The target was the Antitoxin Xre/MbcA/ParS-like toxin-binding domain-containing protein.

Target sequence: MRLNHQVLGLSVNEELVYPAWQFIDGKVLSVLDQVLAVLKEDGAWTQMLFLLTGDIRLEGATPLEKLQKGEIEPVVLAAKCYGSHM

Starting minibinder: SPMTLKEIAKKSKKLEKEAATNPEAKKEFNKLIDQGEELMTQILFEMSKKYSPEEIAKKAKAMLKEIGKASPRLYLAELGFALAGGTIFYKLNN

Predicted complex (target, then binder):
Amino acid sequence: MRLNHQVLGLSVNEELVYPAWQFIDGKVLSVLDQVLAVLKEDGAWTQMLFLLTGDIRLEGATPLEKLQKGEIEPVVLAAKCYGSHM
Amino acid sequence: SPMTLKEIAKKSKKLEKEAATNPEAKKEFNKLIDQGEELMTQILFEMSKKYSPEEIAKKAKAMLKEIGKASPRLYLAELGFALAGGTIFYKLNN
Repeated sequence: MRLNHQVLGLSVNEELVYPAWQFIDGKVLSVLDQVLAVLKEDGAWTQMLFLLTGDIRLEGATPLEKLQKGEIEPVVLAAKCYGSHM
Repeated sequence: SPMTLKEIAKKSKKLEKEAATNPEAKKEFNKLIDQGEELMTQILFEMSKKYSPEEIAKKAKAMLKEIGKASPRLYLAELGFALAGGTIFYKLNN
């Protein structure tokens, strides 16, 4: 099965660096690409801020914490609201 | 010639109000925000090579105090900087 995986990369001097927390046991969080696709029109820093910030739509939990527990749908819905607000 | 985070924050704050209604000011404001975010990422990446996550978070918090009140978007990046202070960054080597 072939999937187009997206990981969050931040630009430094025309190179990409990758936050380590998107990898668990050496593997990319399997559902991260769905969240990044929703936020694709936002900059990488904004995407990182979304993932790391407690969200009222998630009862104060961070989107990253929810994704690590496999709770995908609430995070995707929160991301859609986040992007529409700019 | 490269601006510091403090200089970027000051310039973006001065442009913030005008950027709401003036497209040229909006372009310059977004450019300053992009520059600040890249600089913050560079600082975090270099720190991650040398310091523990706890030390990085402490240094990031100190840098936020120096930046002061910035534009809302740079302030969010400052919050992200503090939240990412314990983050280790990788390069993916070929």

All complexes here were modeled, and the binding outcomes are predictions drawn from them, not measurements.

The first design, M40V/T41W, ranked worse than the starting binder, which remained the current lead. On binder helix 2, M40 had rested against target W45, and T41 against target L10 and V12. The variant could not be placed reliably. Valine may have been too short or tryptophan too bulky.

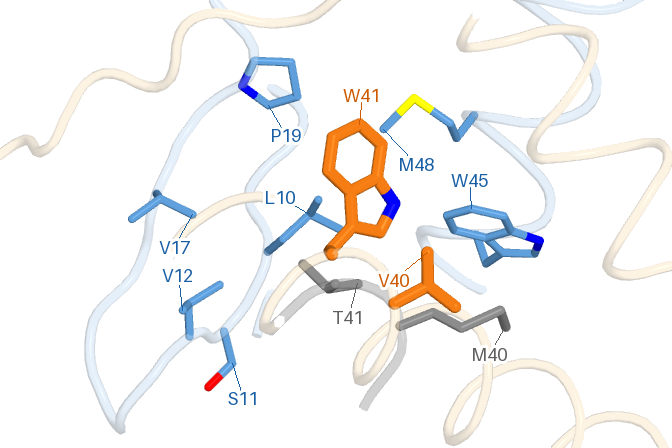
Binder T41W and M40V near target L10, V12 and W45, with old side chains gray, new ones orange and target residues blue. In every panel, a dashed line is a polar contact in that particular model; the discussion ignores those that don't recur across predictions.

R73K/E78F, on helix 4, was predicted to strengthen binding and became the current lead. Neither original residue had a steady target contact. The new lysine only grazed target T46, and the phenylalanine found no lasting partner. The benefit may have been indirect: binder E37 now met target G43 and hydrogen-bonded to the A44 backbone, and binder L79 reached target L49. Binder T87, however, lost its contact with target P19 and its hydrogen bond to W21.

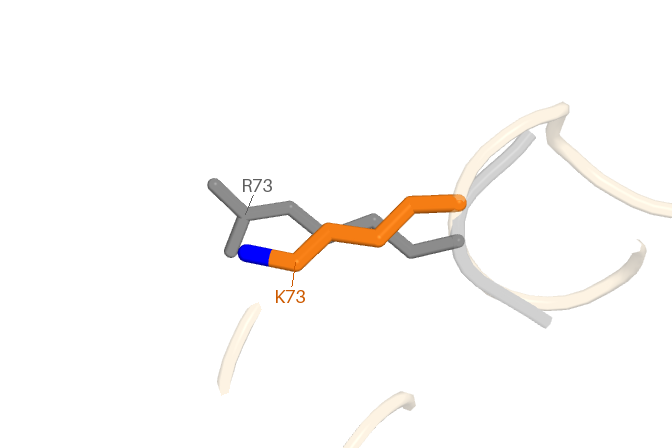
Binder R73K, with the old binder overlaid on the new pose and no target residue near enough to draw.

L76K/G85P ranked far worse and gave no dependable complex. Binder L76 had lain against target L49 and M86, while binder G85 brushed target W45. Proline lacks the backbone NH that helices use for hydrogen bonding, so it may have distorted the end of helix 4, though its effect was not isolated.

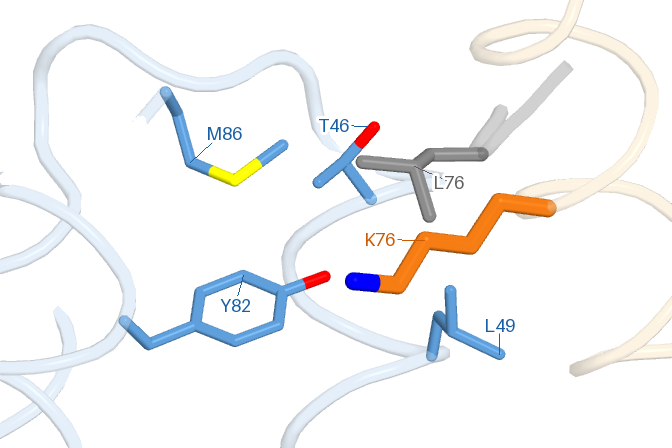
Binder L76K overlaid on the earlier pose, beside target T46, L49, Y82 and M86.

G85P/I88N was computed to be strongly unfavorable. In the lead, binder loop residue I88 had held target A20 through both packing and a backbone hydrogen bond. The variant had no convincing placement, and the repeat added to the suspicion against proline.

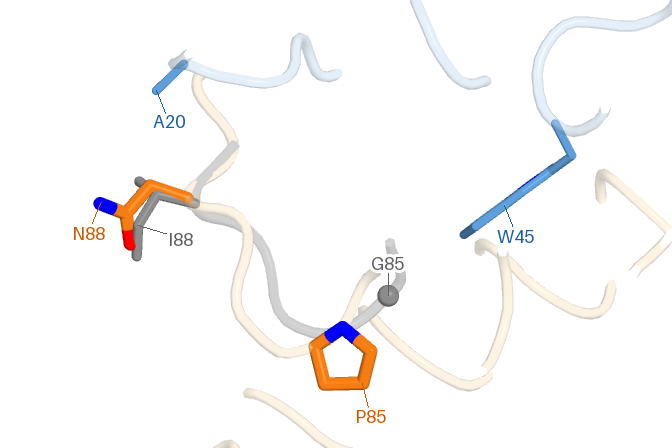
Binder I88N and G85P with target A20 and W45.

F45L/K91R ranked better, and both mutations were carried forward. On helix 2, leucine kept phenylalanine's contacts with target V12 and V17, suggesting that this hydrophobic patch did not need a ring. On the binder's strand, K91 had formed a salt bridge with target E15, whereas arginine lay against target V17. Binder T87 also stopped packing against target W21. These contacts did not clearly explain the gain.

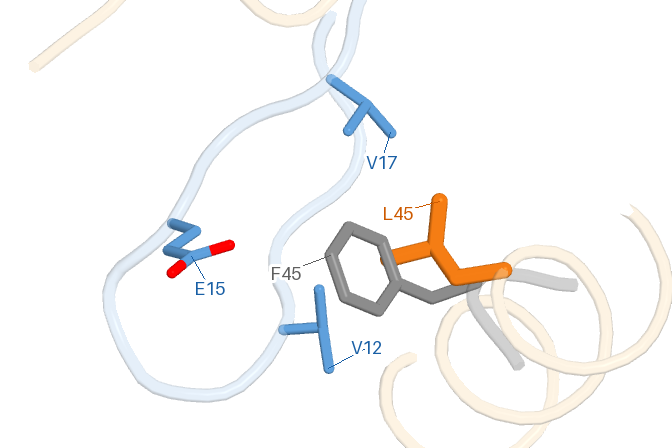
Binder F45L beside target V12, E15 and V17.

F81M/G85P was expected to hurt badly. Binder F81 had leaned on target W45, which binder G85 touched lightly, and no trustworthy pose emerged after the change. Every design containing G85P had fared this way, making the proline the likeliest cause.

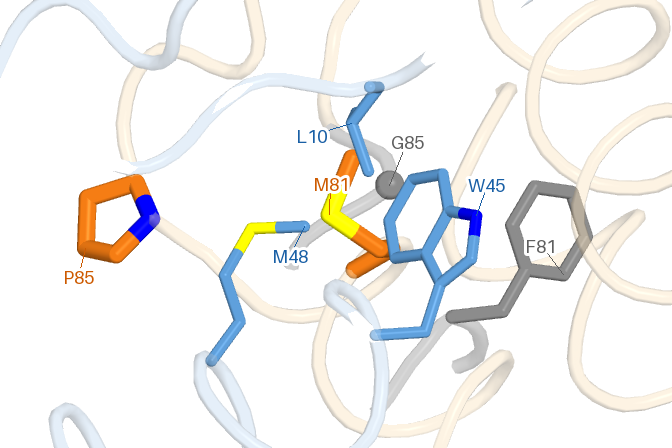
Binder F81M and G85P overlaid on the earlier pose, near target L10, W45 and M48.

With G80A/I88N, binding was predicted to weaken. On helix 4, alanine turned glycine's light touch on target W45 and L49 into real packing. Asparagine kept the backbone bond to target A20 but lost isoleucine's packing there. Binder T87 gained target P19 and W21, yet binder E37 let go of target G43 and A44, and binder L79 of target L49. The added methyl group may have nudged the helices out of position.

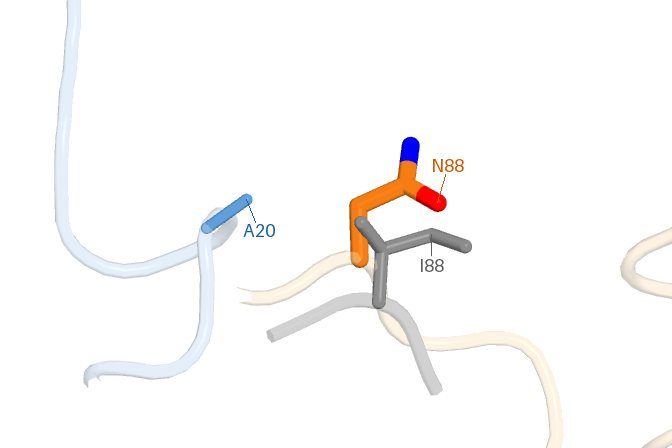
Binder I88N next to target A20.

K73R/L83A, both on helix 4, ranked far worse. The lysine had been hydrogen-bonded to the backbone of target E41 in the current lead, whereas arginine merely skimmed target G43 and T46. Leucine had covered target L52, but alanine hardly reached it or T53. Binder E37 also lost its bond to target A44. Reduced hydrophobic burial was a plausible cause, alongside the lost hydrogen bonds.

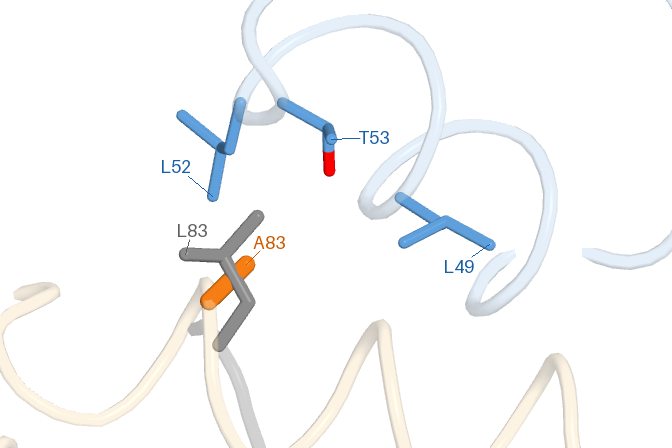
Binder L83A facing target L49, L52 and T53.

T41I/L79Y was predicted to weaken binding sharply. Isoleucine preserved threonine's contacts with target L10 and V12 but, lacking a hydroxyl, replaced its hydrogen bond to target W45 with plain packing. Tyrosine only glanced off target L49, where leucine had sat snugly. Binder T87 gained target P19 and W21, while binder E37 lost target G43 and A44, and binder F89 lost target Y18. Larger side chains apparently made a poorer fit here.

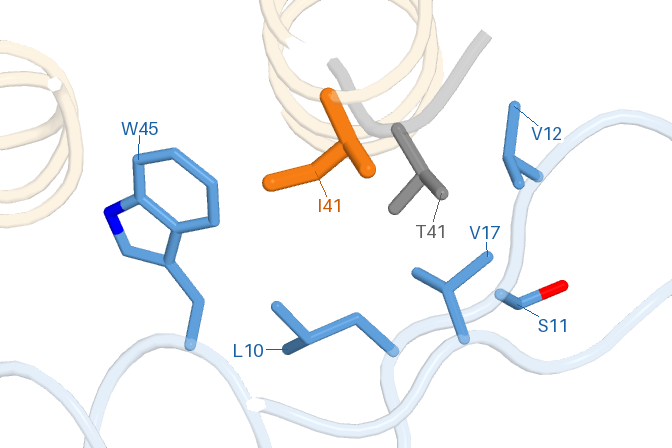
Binder T41I among target L10, V12, V17 and W45.

K73H/G80W was computed to be highly unfavorable, and no reliable complex was found. Binder G80 had sat close to target W45 and L49, where an indole ring probably had no room. Histidine may also have been too short to reproduce lysine's bond to target E41.

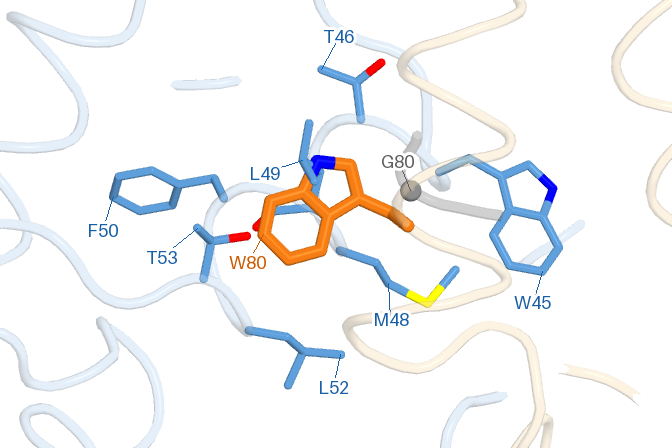
Binder G80W overlaid on the earlier pose, near target W45, M48, L49 and L52.

A77L/N93H ranked far worse, leaving the binding mode uncertain. Binder loop residue N93 had no steady partner, while A77 on helix 4 had hydrogen-bonded through its backbone to target T46. Such a close approach suggested that leucine was too large for the site.

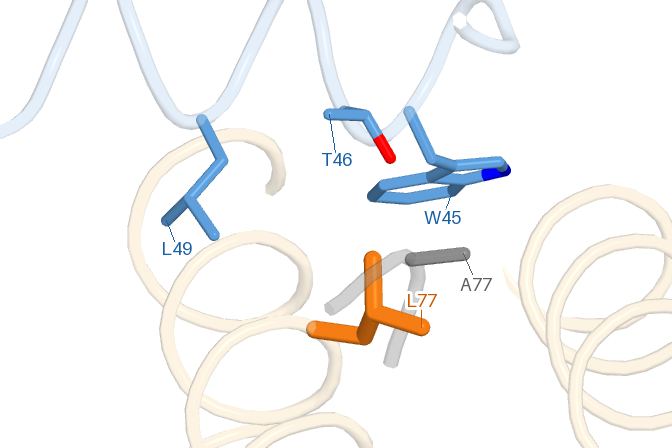
Binder A77L beside target W45, T46 and L49.

For E37F/L76S, the prediction was much weaker binding, without a credible pose. Binder E37 had nestled against target G43 and W45 and hydrogen-bonded to the backbone of A44 and W45. A carboxylate suits the exposed NH groups at the start of a helix, a role phenylalanine cannot fill. Serine also removed most of the side chain that had met target L49.

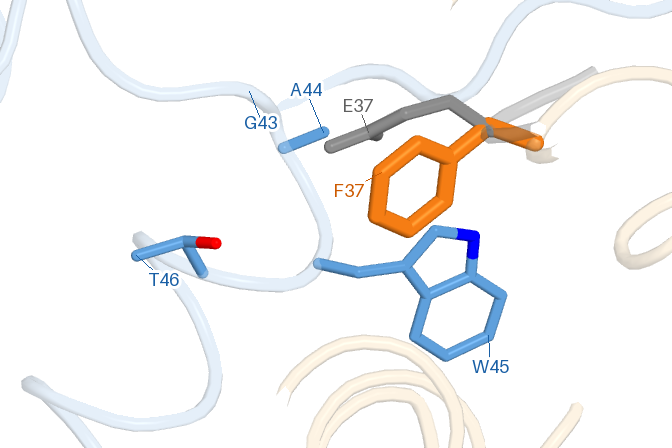
Binder E37F overlaid on the earlier pose, at target G43, A44, W45 and T46.

L45Q/L83E was expected to hurt severely, and the binder could not be positioned with confidence. The leucines had covered target V12 and V17 from helix 2 and target L52 from helix 4. Burying polar or charged groups against those greasy surfaces probably carried a desolvation cost.

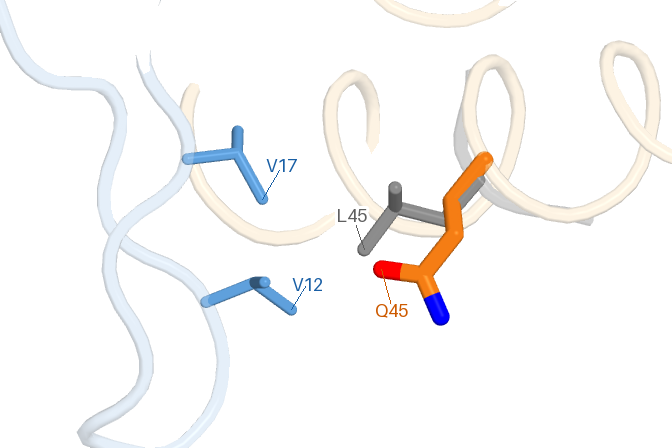
Binder L45Q overlaid on the earlier pose, by target V12 and V17.

Q42K/L44W, on helix 2, was computed to be favorable and became the current lead. Lysine gave up glutamine's contact with target V12, while tryptophan kept leucine's contact with target W45 and extended to V17. Binder E37 gained a hydrogen bond to target T46, binder T87 bonded to target W21, and binder A84 met target W45. The broad indole bridging hydrophobic residues was the likelier contributor, although neither mutation was tested alone.

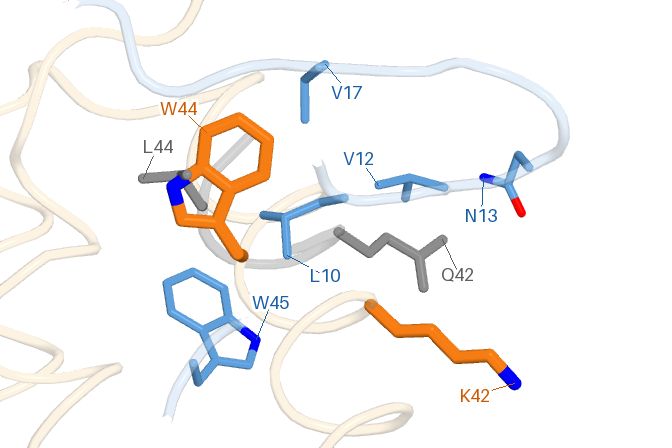
Binder L44W and Q42K with target L10, V12, V17 and W45.

M40L/G80A ranked far worse and yielded no well-defined complex. Binder M40 had contacted target W45, with binder G80 just touching target W45 and L49. Both positions had now been changed in two losing designs, hinting that this area preferred flexible methionine and tiny glycine, but the blame could not be divided.

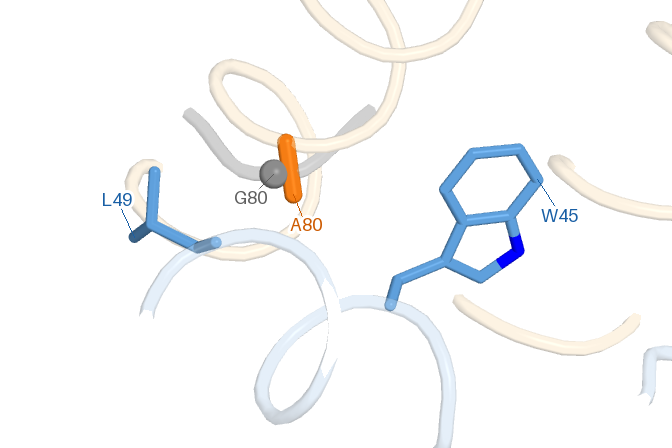
Binder G80A opposite target W45 and L49.

L76K/F81M left predicted binding essentially unchanged and was not kept. Lysine retained leucine's contact with target L49 and added T46 and Y82, presumably using its long aliphatic stem. Methionine stood in for phenylalanine against target W45. Binder W44 gained target L10, but binder E37 lost its packing on target W45 and its bonds to the A44 and W45 backbone. That these mutations were tolerated together further implicated G85P in their earlier losses.

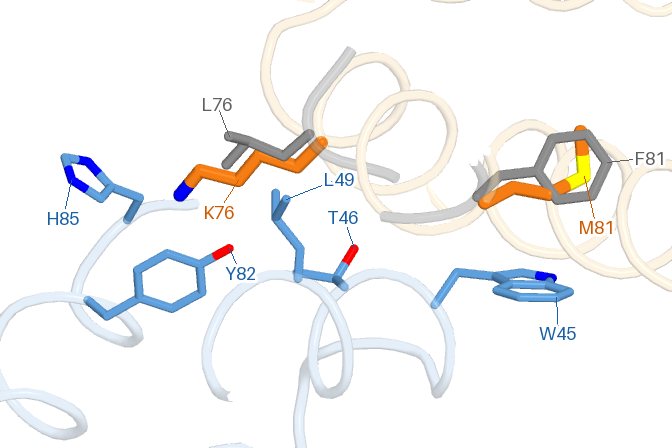
Binder L76K and F81M near target W45, T46, L49 and Y82.

D34K/G86D was predicted to weaken binding greatly. Neither site, on helix 2 and in the loop after helix 4, steadily contacted the target before or after, so there was no direct explanation. Binder E37 lost hydrogen bonds to target W45 and T46, and binder W44 lost target V17, though binder T87 gained target P19. The loop may have depended on glycine's flexibility.

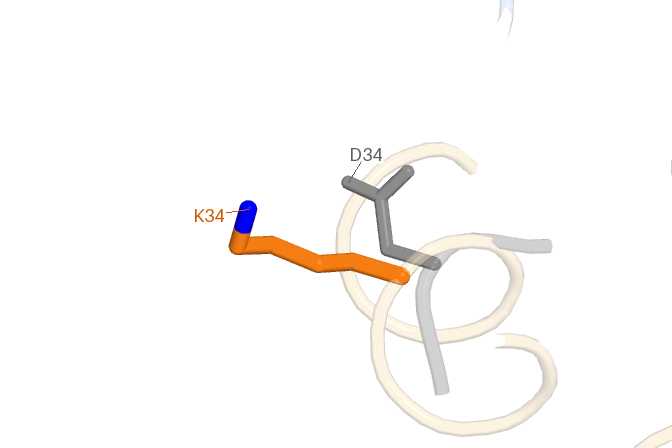
Binder D34K, with no target residue close enough to show.

The best design overall came from the Q42K/L44W step and carried Q42K/L44W/F45L/R73K/E78F/K91R. It ranked far better than the start, and its interface was modeled with moderate confidence.

Final sequence: SPMTLKEIAKKSKKLEKEAATNPEAKKEFNKLIDQGEELMTKIWLEMSKKYSPEEIAKKAKAMLKEIGKASPKLYLAFLGFALAGGTIFYRLNN

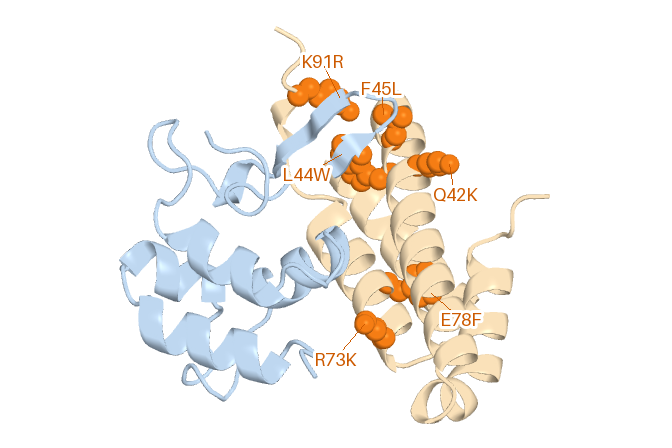
The whole final complex, with the target pale blue, the binder pale orange and side chains that differ from the start as orange spheres.

The predictions favored a binder that surrounded target W45 with hydrophobic side chains, here M40, W44, F81, A84 and F89, with methionine also tolerated at 81 alongside L76K. They favored a carboxylate at binder position 37 for the start of the target helix at A44 to T46, and threonine at binder position 41 to hydrogen-bond with target W45. Binder leucines 45, 79 and 83 suited target V12, L49 and L52 respectively, while binder position 76 could meet target L49 with leucine or lysine. Binder I88, Y90 and L92 paired their backbones with target A20, Y18 and L16, and binder T87 bonded to target W21.

Because mutations came in pairs, the things to avoid remained inferences. The predictions disfavored proline at binder position 85, added bulk at 77 or 80, branched replacements for M40, and small or polar substitutes for the leucines at 45 and 83. Above all, they favored a close hydrophobic fit around target W45 that left binder E37's hydrogen bonds intact.